The target was a flavodoxin-like domain-containing protein from Brachyspira.

Target sequence: MNKKIAIVVWSKTGNTRLMANALKEGIELQKCQADMFKAYNFDRNKAEEYSIIALGCPAMGAETLEDSEFLPMYNDIKSVLKNKRVFFFGSYSWGDGKWMRDWVEDAKNNNINLFREPIIAKEKPTDDILLKMKEVGADLSRD

Starting minibinder sequence: SKEDYYKKLILDILRWLFKNRKKEAKELYKELKKGKSEKEKNKIVKEFFSEKLLEFLKSQGKEKLYNELYPFIEKHIDKAVEKFLEFKPELV

Backbone model:
């Protein structure tokens, strides 16, 4: 009944962190454990400890994943994400979500089955988006 | 909105630069990392973009947008510099 879920997040301005906090809240409302990690503190060995992993990264530059900490971490854990429940989220400022579409395509090419369509937020997440994050947190926690 | 469209075009210019003008983008990146002030960085990037914006627009058949888009880049130069530096040439 009490599952543990890893939330691995990189955030520049705090907007993706706000989304991660809402996700954590939803998990804890289901009496499940949410373990928060920064990207540089997460690796393949750590990923093997979790059957449920949420990954948050904002759009950087011309709509790419953050490439000094997050992308190396993601590439390290990518091969062990098969058979896990995985969820993507993040914020963006300029653009139209291309980084997330590319990220989803990469996940498909690596046999990563996303639990749900990613949630993205333009700039500061609205209350409505934070509510959706909380709902996904609760849903991730259920069998 | 018109501003969202122009922001998208600036991101398109950055992608085009790193694909089609990689050598020049790498040189600009190195120059910007040499301990310059924000004002100096903005001037350098503004001059670079004035040249490359026309090249980009010609490649897209959109030369007529130059007089509208360049003032927008000037208005948002701090953000354009930020996005350029986040999109590192060596990692693209």
């Amino acid at each position: 009944m009490n599952k543990k879920i890893a939330i691995v997040v990189w955030s520049k301005t705090g907007n993706t962190r706000l989304m991660a906090n809402a996700l954590k809240e939803g998990i804890e409302l289901q009496k499940c454990q949410a373990d928060m990690f920064k990207a540089y503190n997460f690796d393949r060995n750590k990923a093997e400890e979790y059957s449920i992993i949420a990954l948050g990264c904002p759009a950087m530059g011309a709509e790419t994943l953050e490439d000094s900490e997050f992308l190396p971490m993601y590439n390290d854990i990518k091969s062990v994400l098969k058979n896990k429940r995985v969820f993507f989220f993040g914020s963006y400022s300029w653009g139209d979500g291309k980084w997330m579409r590319d990220w989803v395509e990469d996940a498909k090419n690596n046999n990563i089955n996303l639990f749900r369509e990613p949630i993205i937020a333009k700039e500061k997440p609205t209350d409505d988006i934070l509510l959706k994050m909380k709902e996904v947190g609760a849903d991730l926690s259920r069998d | 909105s018109k501003e969202d469209y122009y922001k998208k075009l600036i991101l398109d210019i950055l992608r085009w630069l790193f694909k089609n003008r990689k050598k020049e983008a790498k040189e600009l990146y190195k120059e910007l990392k040499k301990g310059k002030s924000e004002k100096e960085k903005n001037k350098i990037v503004k001059e670079f973009f004035s040249e490359k914006l026309l090249e980009f627009l010609k490649s897209q058949g959109k030369e007529k947008l130059y007089n509208e888009l360049y003032p927008f880049i000037e208005k948002h130069i701090d953000k354009a510099v930020e996005k350029f530096l986040e999109f590192k040439p060596e990692l693209v």

All structures and effects on binding described here were predicted by a model, so they are plausible estimates and not measurements.

## Step 1: K83E

The binder substitution K83E ranked worse than the starting design, which served as the initial baseline. From helix 4, K83 had rested against target G61 and made a hydrogen bond to target S93. With glutamate, the binder could not be placed reliably on the target. A shorter side chain of opposite charge probably could not reproduce lysine's reach or its ability to donate a hydrogen bond.

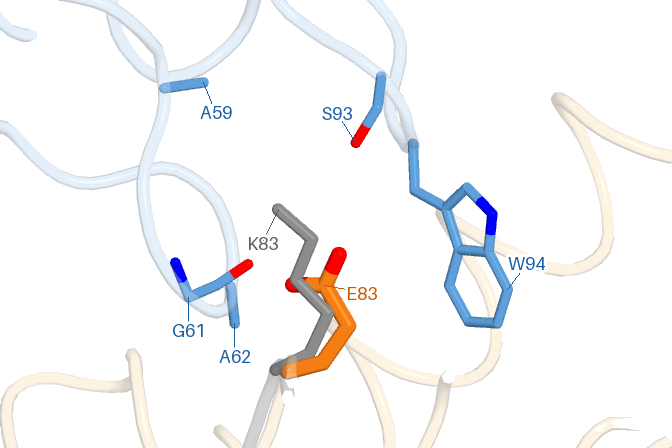
K83E overlaid on the baseline pose near target G61, S93 and W94, with the old side chain in gray, the new one in orange and target residues in blue. The close-ups each come from a single predicted structure, whose polar contacts are dashed; the description keeps to bonds found in a majority of the models.

## Step 2: K7I

K7I, in helix 1, was inferior by the score. K7 had lain against target W94, and the variant had no dependable predicted binding mode. Although lysine is charged at its tip, its flexible hydrocarbon stem can cover an aromatic ring, something the shorter, branched isoleucine may have been unable to do from this position.

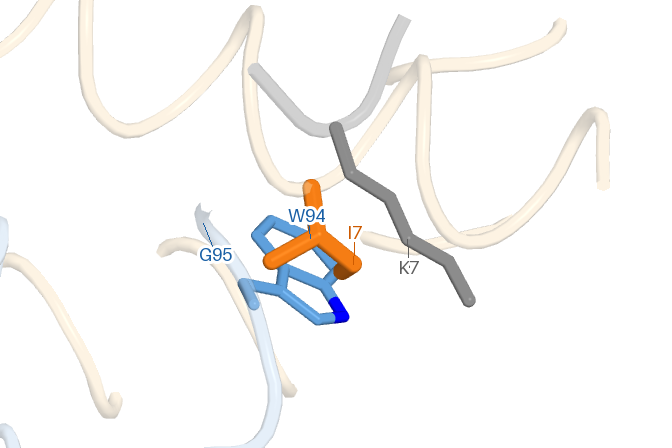
K7I superimposed on the baseline pose, beside target W94 and G95.

## Step 3: K83Q

With K83Q, the design ranked worse. The model again failed to settle on a placement once the lysine that met target G61 and S93 was gone. Glutamine is neutral and can donate hydrogen bonds, so glutamate's negative charge was unlikely to be the whole problem in step 1. Lysine's length, its positive charge or both appeared to matter.

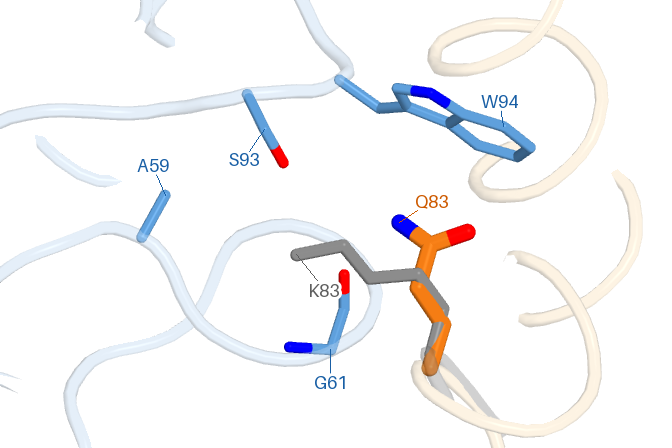
K83Q laid onto the baseline pose, with target A59, G61, S93 and W94.

## Step 4: H76Y

H76Y left the ranking about level and was not kept. H76, in helix 4, had touched target W94, whereas tyrosine made no consistent contact with the target. Losing a contact at no evident cost suggested that this histidine contributed little.

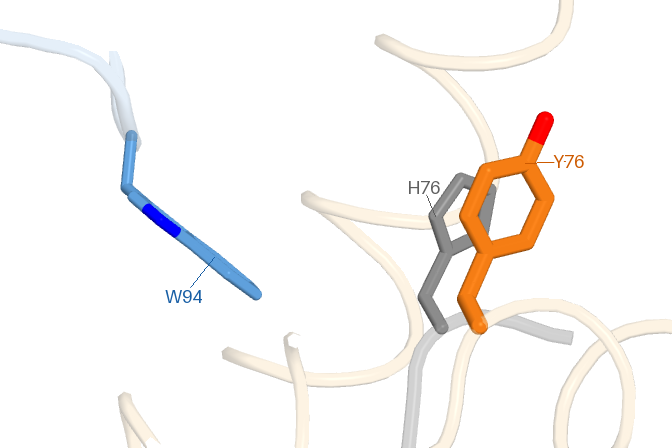
H76Y next to target W94.

## Step 5: L14N

The L14N variant ranked worse than the baseline. L14, in helix 1, had only grazed target A62, yet with asparagine the binder's placement became uncertain. So slight a contact did not explain the result. Asparagine is polar and a poorer helix former than leucine, and it may have unsettled the binder's own structure.

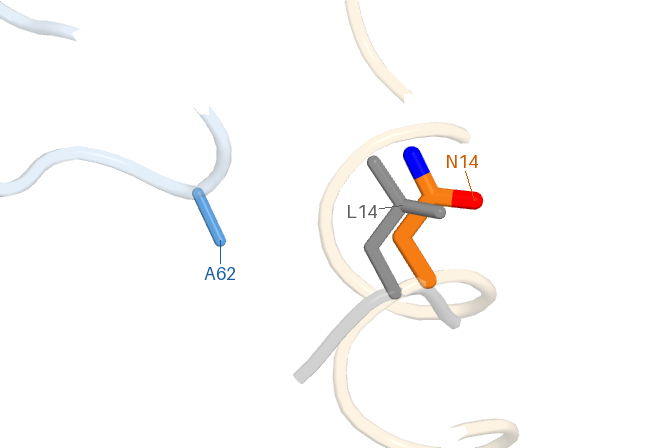
L14N near target A62.

## Step 6: K8N

K8N was superior by the score and became part of the baseline. K8, in helix 1, had made no lasting contact with the target, while asparagine lightly brushed the target loop residues G95 and D96. Glycine leaves the backbone accessible, and a compact polar side chain may have fitted against it more easily than a long one. The contacts were faint, so this explanation was tentative.

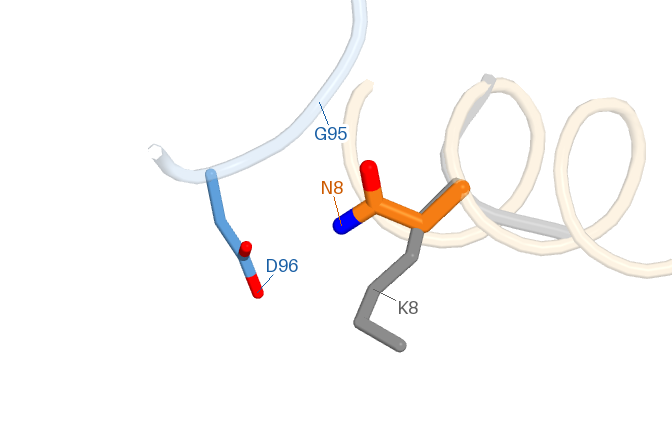
K8N alongside target G95 and D96.

## Step 7: K7R

K7R ranked far worse than the new baseline. Arginine preserved the positive charge of the lysine that had leaned on target W94, but no trustworthy arrangement of the complex emerged. Taken with K7I, this implied that neither charge nor hydrophobicity alone was enough. The site seemed to suit lysine's slender shape better than a branched side chain or a broad guanidinium group.

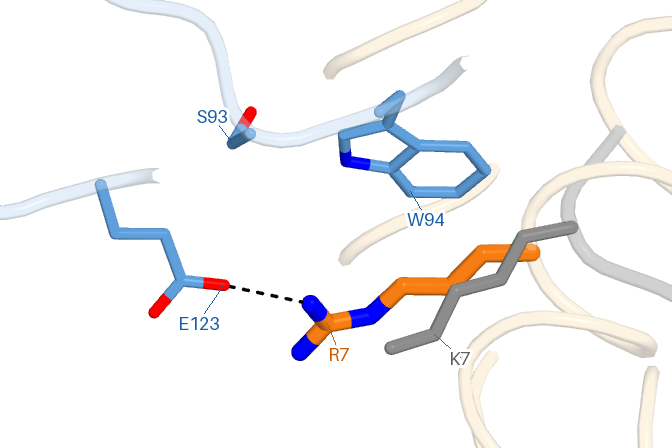
K7R with target S93, W94 and E123.

## Step 8: R15V

By the score, R15V was far inferior. From helix 1, R15 had pressed against target A62, hydrogen-bonded to its backbone and formed a salt bridge with target E63. The valine variant could not be docked with confidence. Valine is short, uncharged and has no side-chain hydrogen-bond donor, so it presumably removed a polar anchor on this loop.

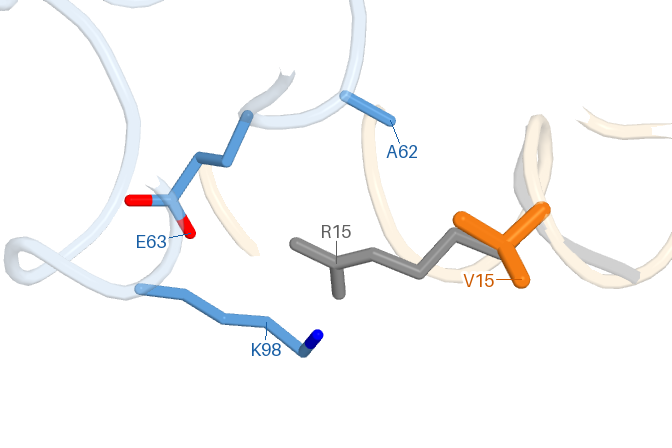
R15V overlaid on the baseline pose, near target A62, E63 and K98.

## Step 9: L14Y

L14Y ranked about the same, and the baseline retained leucine. The marginal contact with target A62 disappeared, and binder L11 also lost its contact with target E63. Since tyrosine was tolerated where asparagine was not, position 14 probably needed a bulky, largely hydrophobic residue more than it needed to touch the target.

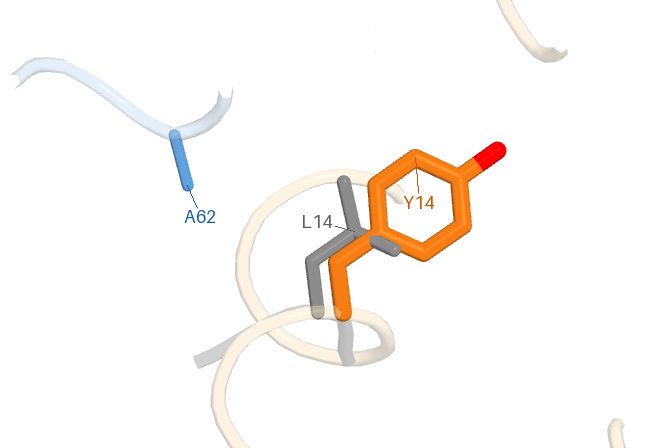
L14Y beside target A62.

## Step 10: A80V

A80V ranked better and was carried forward along with K8N. Alanine, in helix 4, had scarcely reached target W94, whereas valine sat against it. The two extra methyl groups likely filled space beside the indole ring, adding nonpolar contact to a tryptophan already approached from both helices 1 and 4.

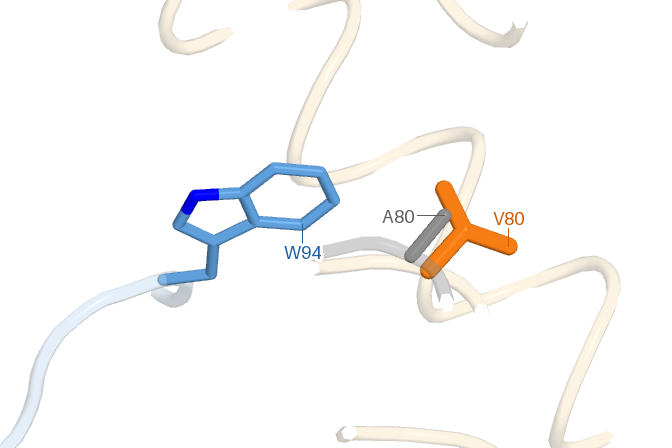
A80V next to target W94.

## Step 11: L11R

The design with L11R ranked far worse. L11, in helix 1, had nestled among target A62, E63 and W94. Arginine kept the A62 and E63 contacts, reached target K98 and formed salt bridges with target E63 and D96, but it left W94 and came near the positive charge of target R101.

Its neighbours changed too. Binder L14 settled against target A62, and binder R15 exchanged its salt bridge with target E63 for a hydrogen bond to that residue's backbone and a salt bridge with target D102. The new interactions apparently could not offset some combination of lost tryptophan contact, repulsion and the rearrangement of R15.

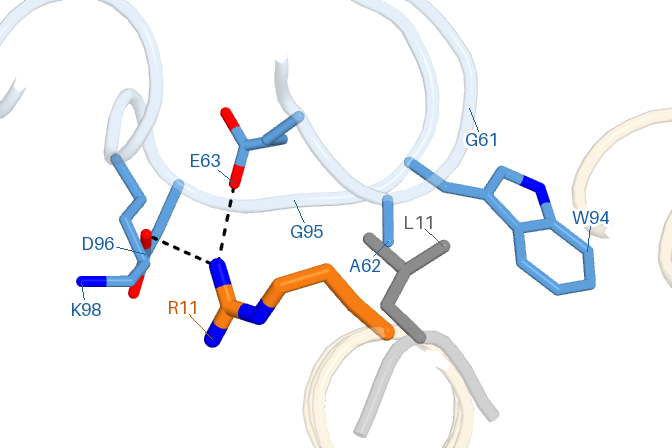
L11R among target A62, E63, W94, D96 and K98.

## Step 12: S1D

S1D made no appreciable difference to the ranking and was set aside. Neither serine nor aspartate at the binder's N-terminus engaged the target consistently. Elsewhere, a contact that binder P89 made with target D67 in the baseline was lost, with no apparent penalty.

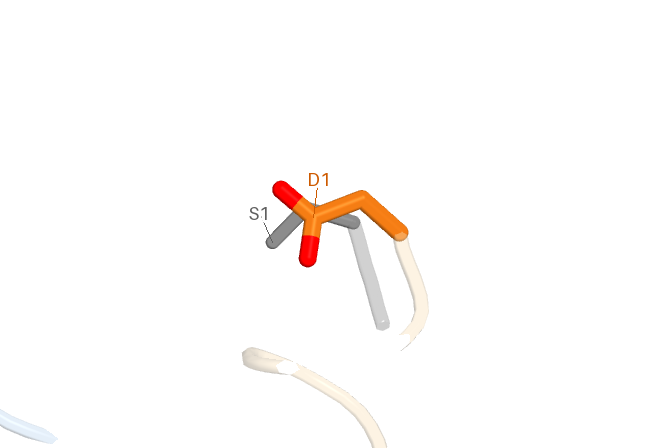
S1D, with no target residue near enough to be drawn.

## Step 13: I10V

I10V was comparable to the baseline by the score, so isoleucine stayed. Both side chains reached from helix 1 to target W94. Valine is one carbon smaller but similarly branched and hydrophobic, which seemed sufficient to preserve the useful part of the contact.

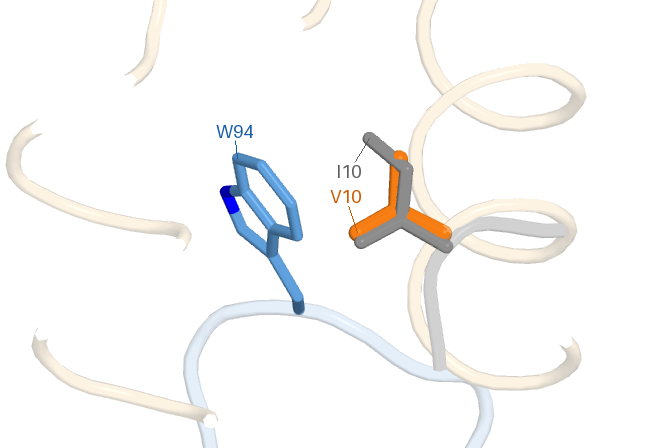
I10V beside target W94.

## Step 14: I10G

I10G ranked worse. Where isoleucine had made firm contact with target W94, glycine only skimmed it, and binder F72 now met the ring. Read with I10V, this suggested that position 10 could be trimmed but still needed a nonpolar side chain. Glycine's flexibility may also have destabilized helix 1.

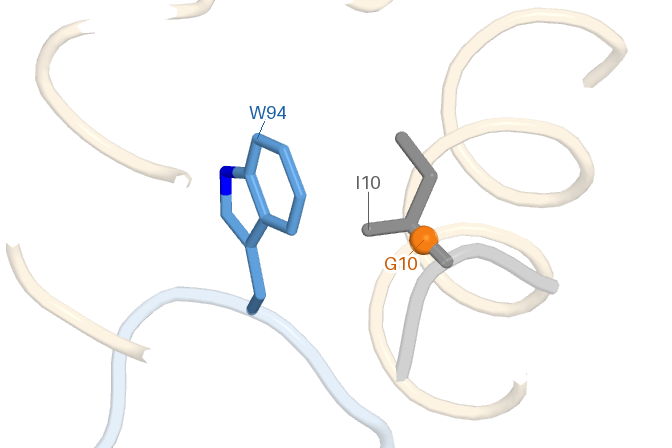
I10G near target W94.

## Step 15: F87Y

F87Y proved superior by the score and joined K8N and A80V in the baseline. In the loop after helix 4, both aromatic residues lay against target G61, A62 and T64. The differences appeared elsewhere: binder N8, L14 and K83 gained close contacts with target G95, A62 and W94, respectively, while binder P89 lost target D67. No hydrogen bond from the added hydroxyl to the target was seen, so the benefit may have come from a subtle reseating of the binder.

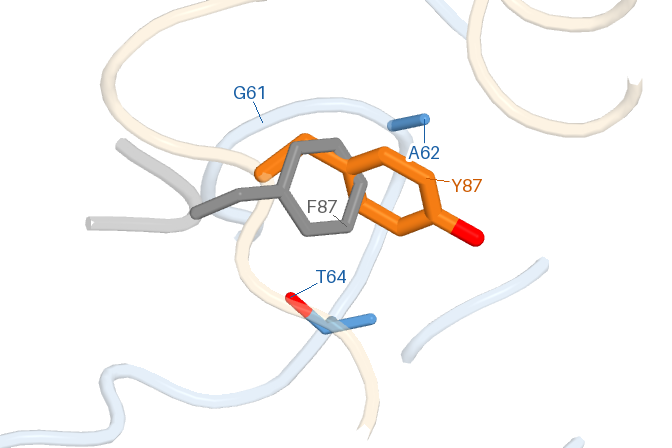
F87Y with target G61, A62 and T64.

## Step 16: E82K

The charge reversal E82K ranked worse than this baseline. E82, in helix 4, had formed a salt bridge with target K12, and the substitution put two positive side chains close together instead. Replacing attraction with repulsion was the likely cause.

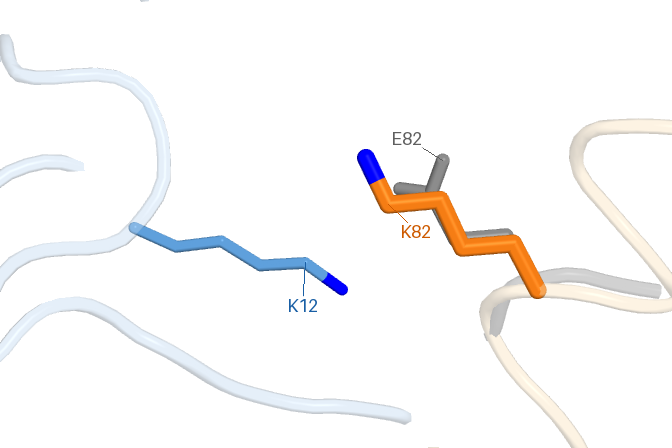
E82K near target K12.

## Step 17: R15K

R15K was far inferior by the score. Lysine still touched target A62 but lost arginine's hydrogen bond to that backbone and its salt bridge with target E63. It also stopped resting against target K98 while remaining near its like charge. Farther off, binder N8 and K83 lost their contacts with target G95 and W94, respectively. Together with R15V, this pointed to a need for arginine's longer reach and its guanidinium group, which can serve several acceptors at once.

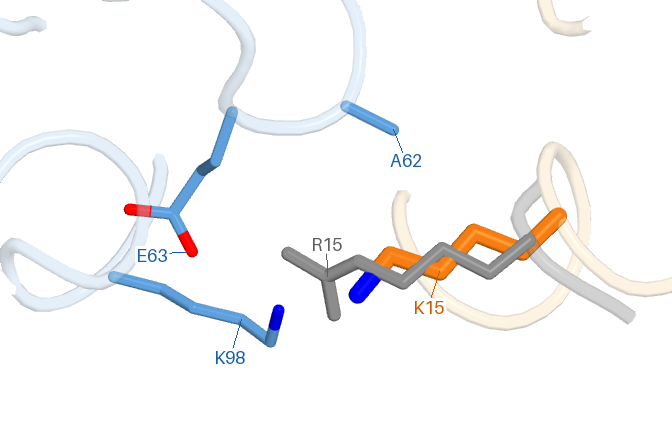
R15K alongside target A62, E63 and K98.

## Step 18: N8H

N8H ranked worse, and asparagine was retained. N8 had fitted against target G95, whereas histidine lay against target D96, and binder R15 lost its close contact with target K98. With both lysine and histidine ranking below asparagine, a small amide appeared to be the better match for this stretch of the target loop.

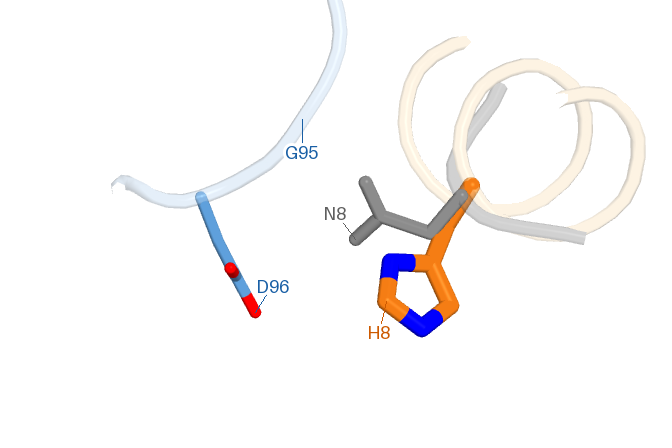
N8H beside target G95 and D96.

## The best design and what the target favored

The best design carried K8N, A80V and F87Y. It ranked far better than the start, and its interface was predicted with confidence.

Final sequence: SKEDYYKNLILDILRWLFKNRKKEAKELYKELKKGKSEKEKNKIVKEFFSEKLLEFLKSQGKEKLYNELYPFIEKHIDKVVEKFLEYKPELV

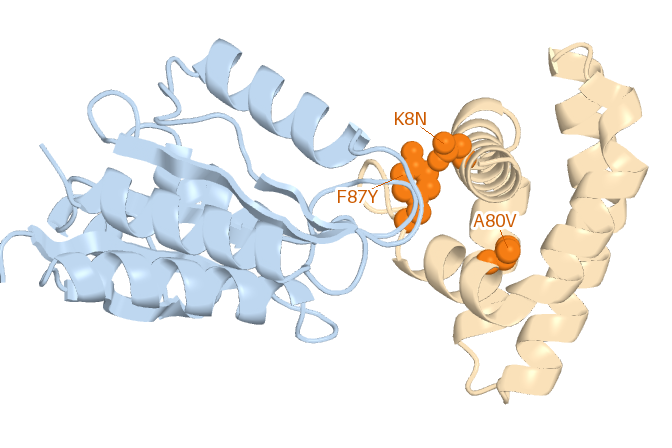
The whole final complex, with the target in pale blue, the binder in pale orange and the side chains changed by K8N, A80V and F87Y as orange spheres.

The predictions favored a binder that surrounded target W94 with nonpolar surface, supplied by I10, L11 and V80 and probably by the stems of K7, K79 and K83. Valine was preferred to alanine at binder position 80, and either isoleucine or valine served at 10. Lysine was the best residue tried at 7 and at 83, where it also hydrogen-bonded to target S93. Beside target G95, the preference was for a compact asparagine at binder position 8.

Along the target loop from M60 to T64, the predictions favored arginine at binder position 15, engaging the target's A62 backbone and E63 side chain, and tyrosine over phenylalanine at 87. They also favored an acidic residue at binder position 82, facing target K12. Binder D4, E86 and K88 formed modelled salt bridges with target K122, K12 and D67, respectively, although no substitution tested them. Binder positions 1 and 76 tolerated the changes tried, and 14 accepted either leucine or tyrosine.

The largest predicted penalties came from replacing binder R15, even with lysine, and from putting arginine at 7 or 11. The predictions also argued against isoleucine at 7, histidine at 8, glycine at 10, asparagine at 14, a positive charge at 82, and glutamate or glutamine at 83.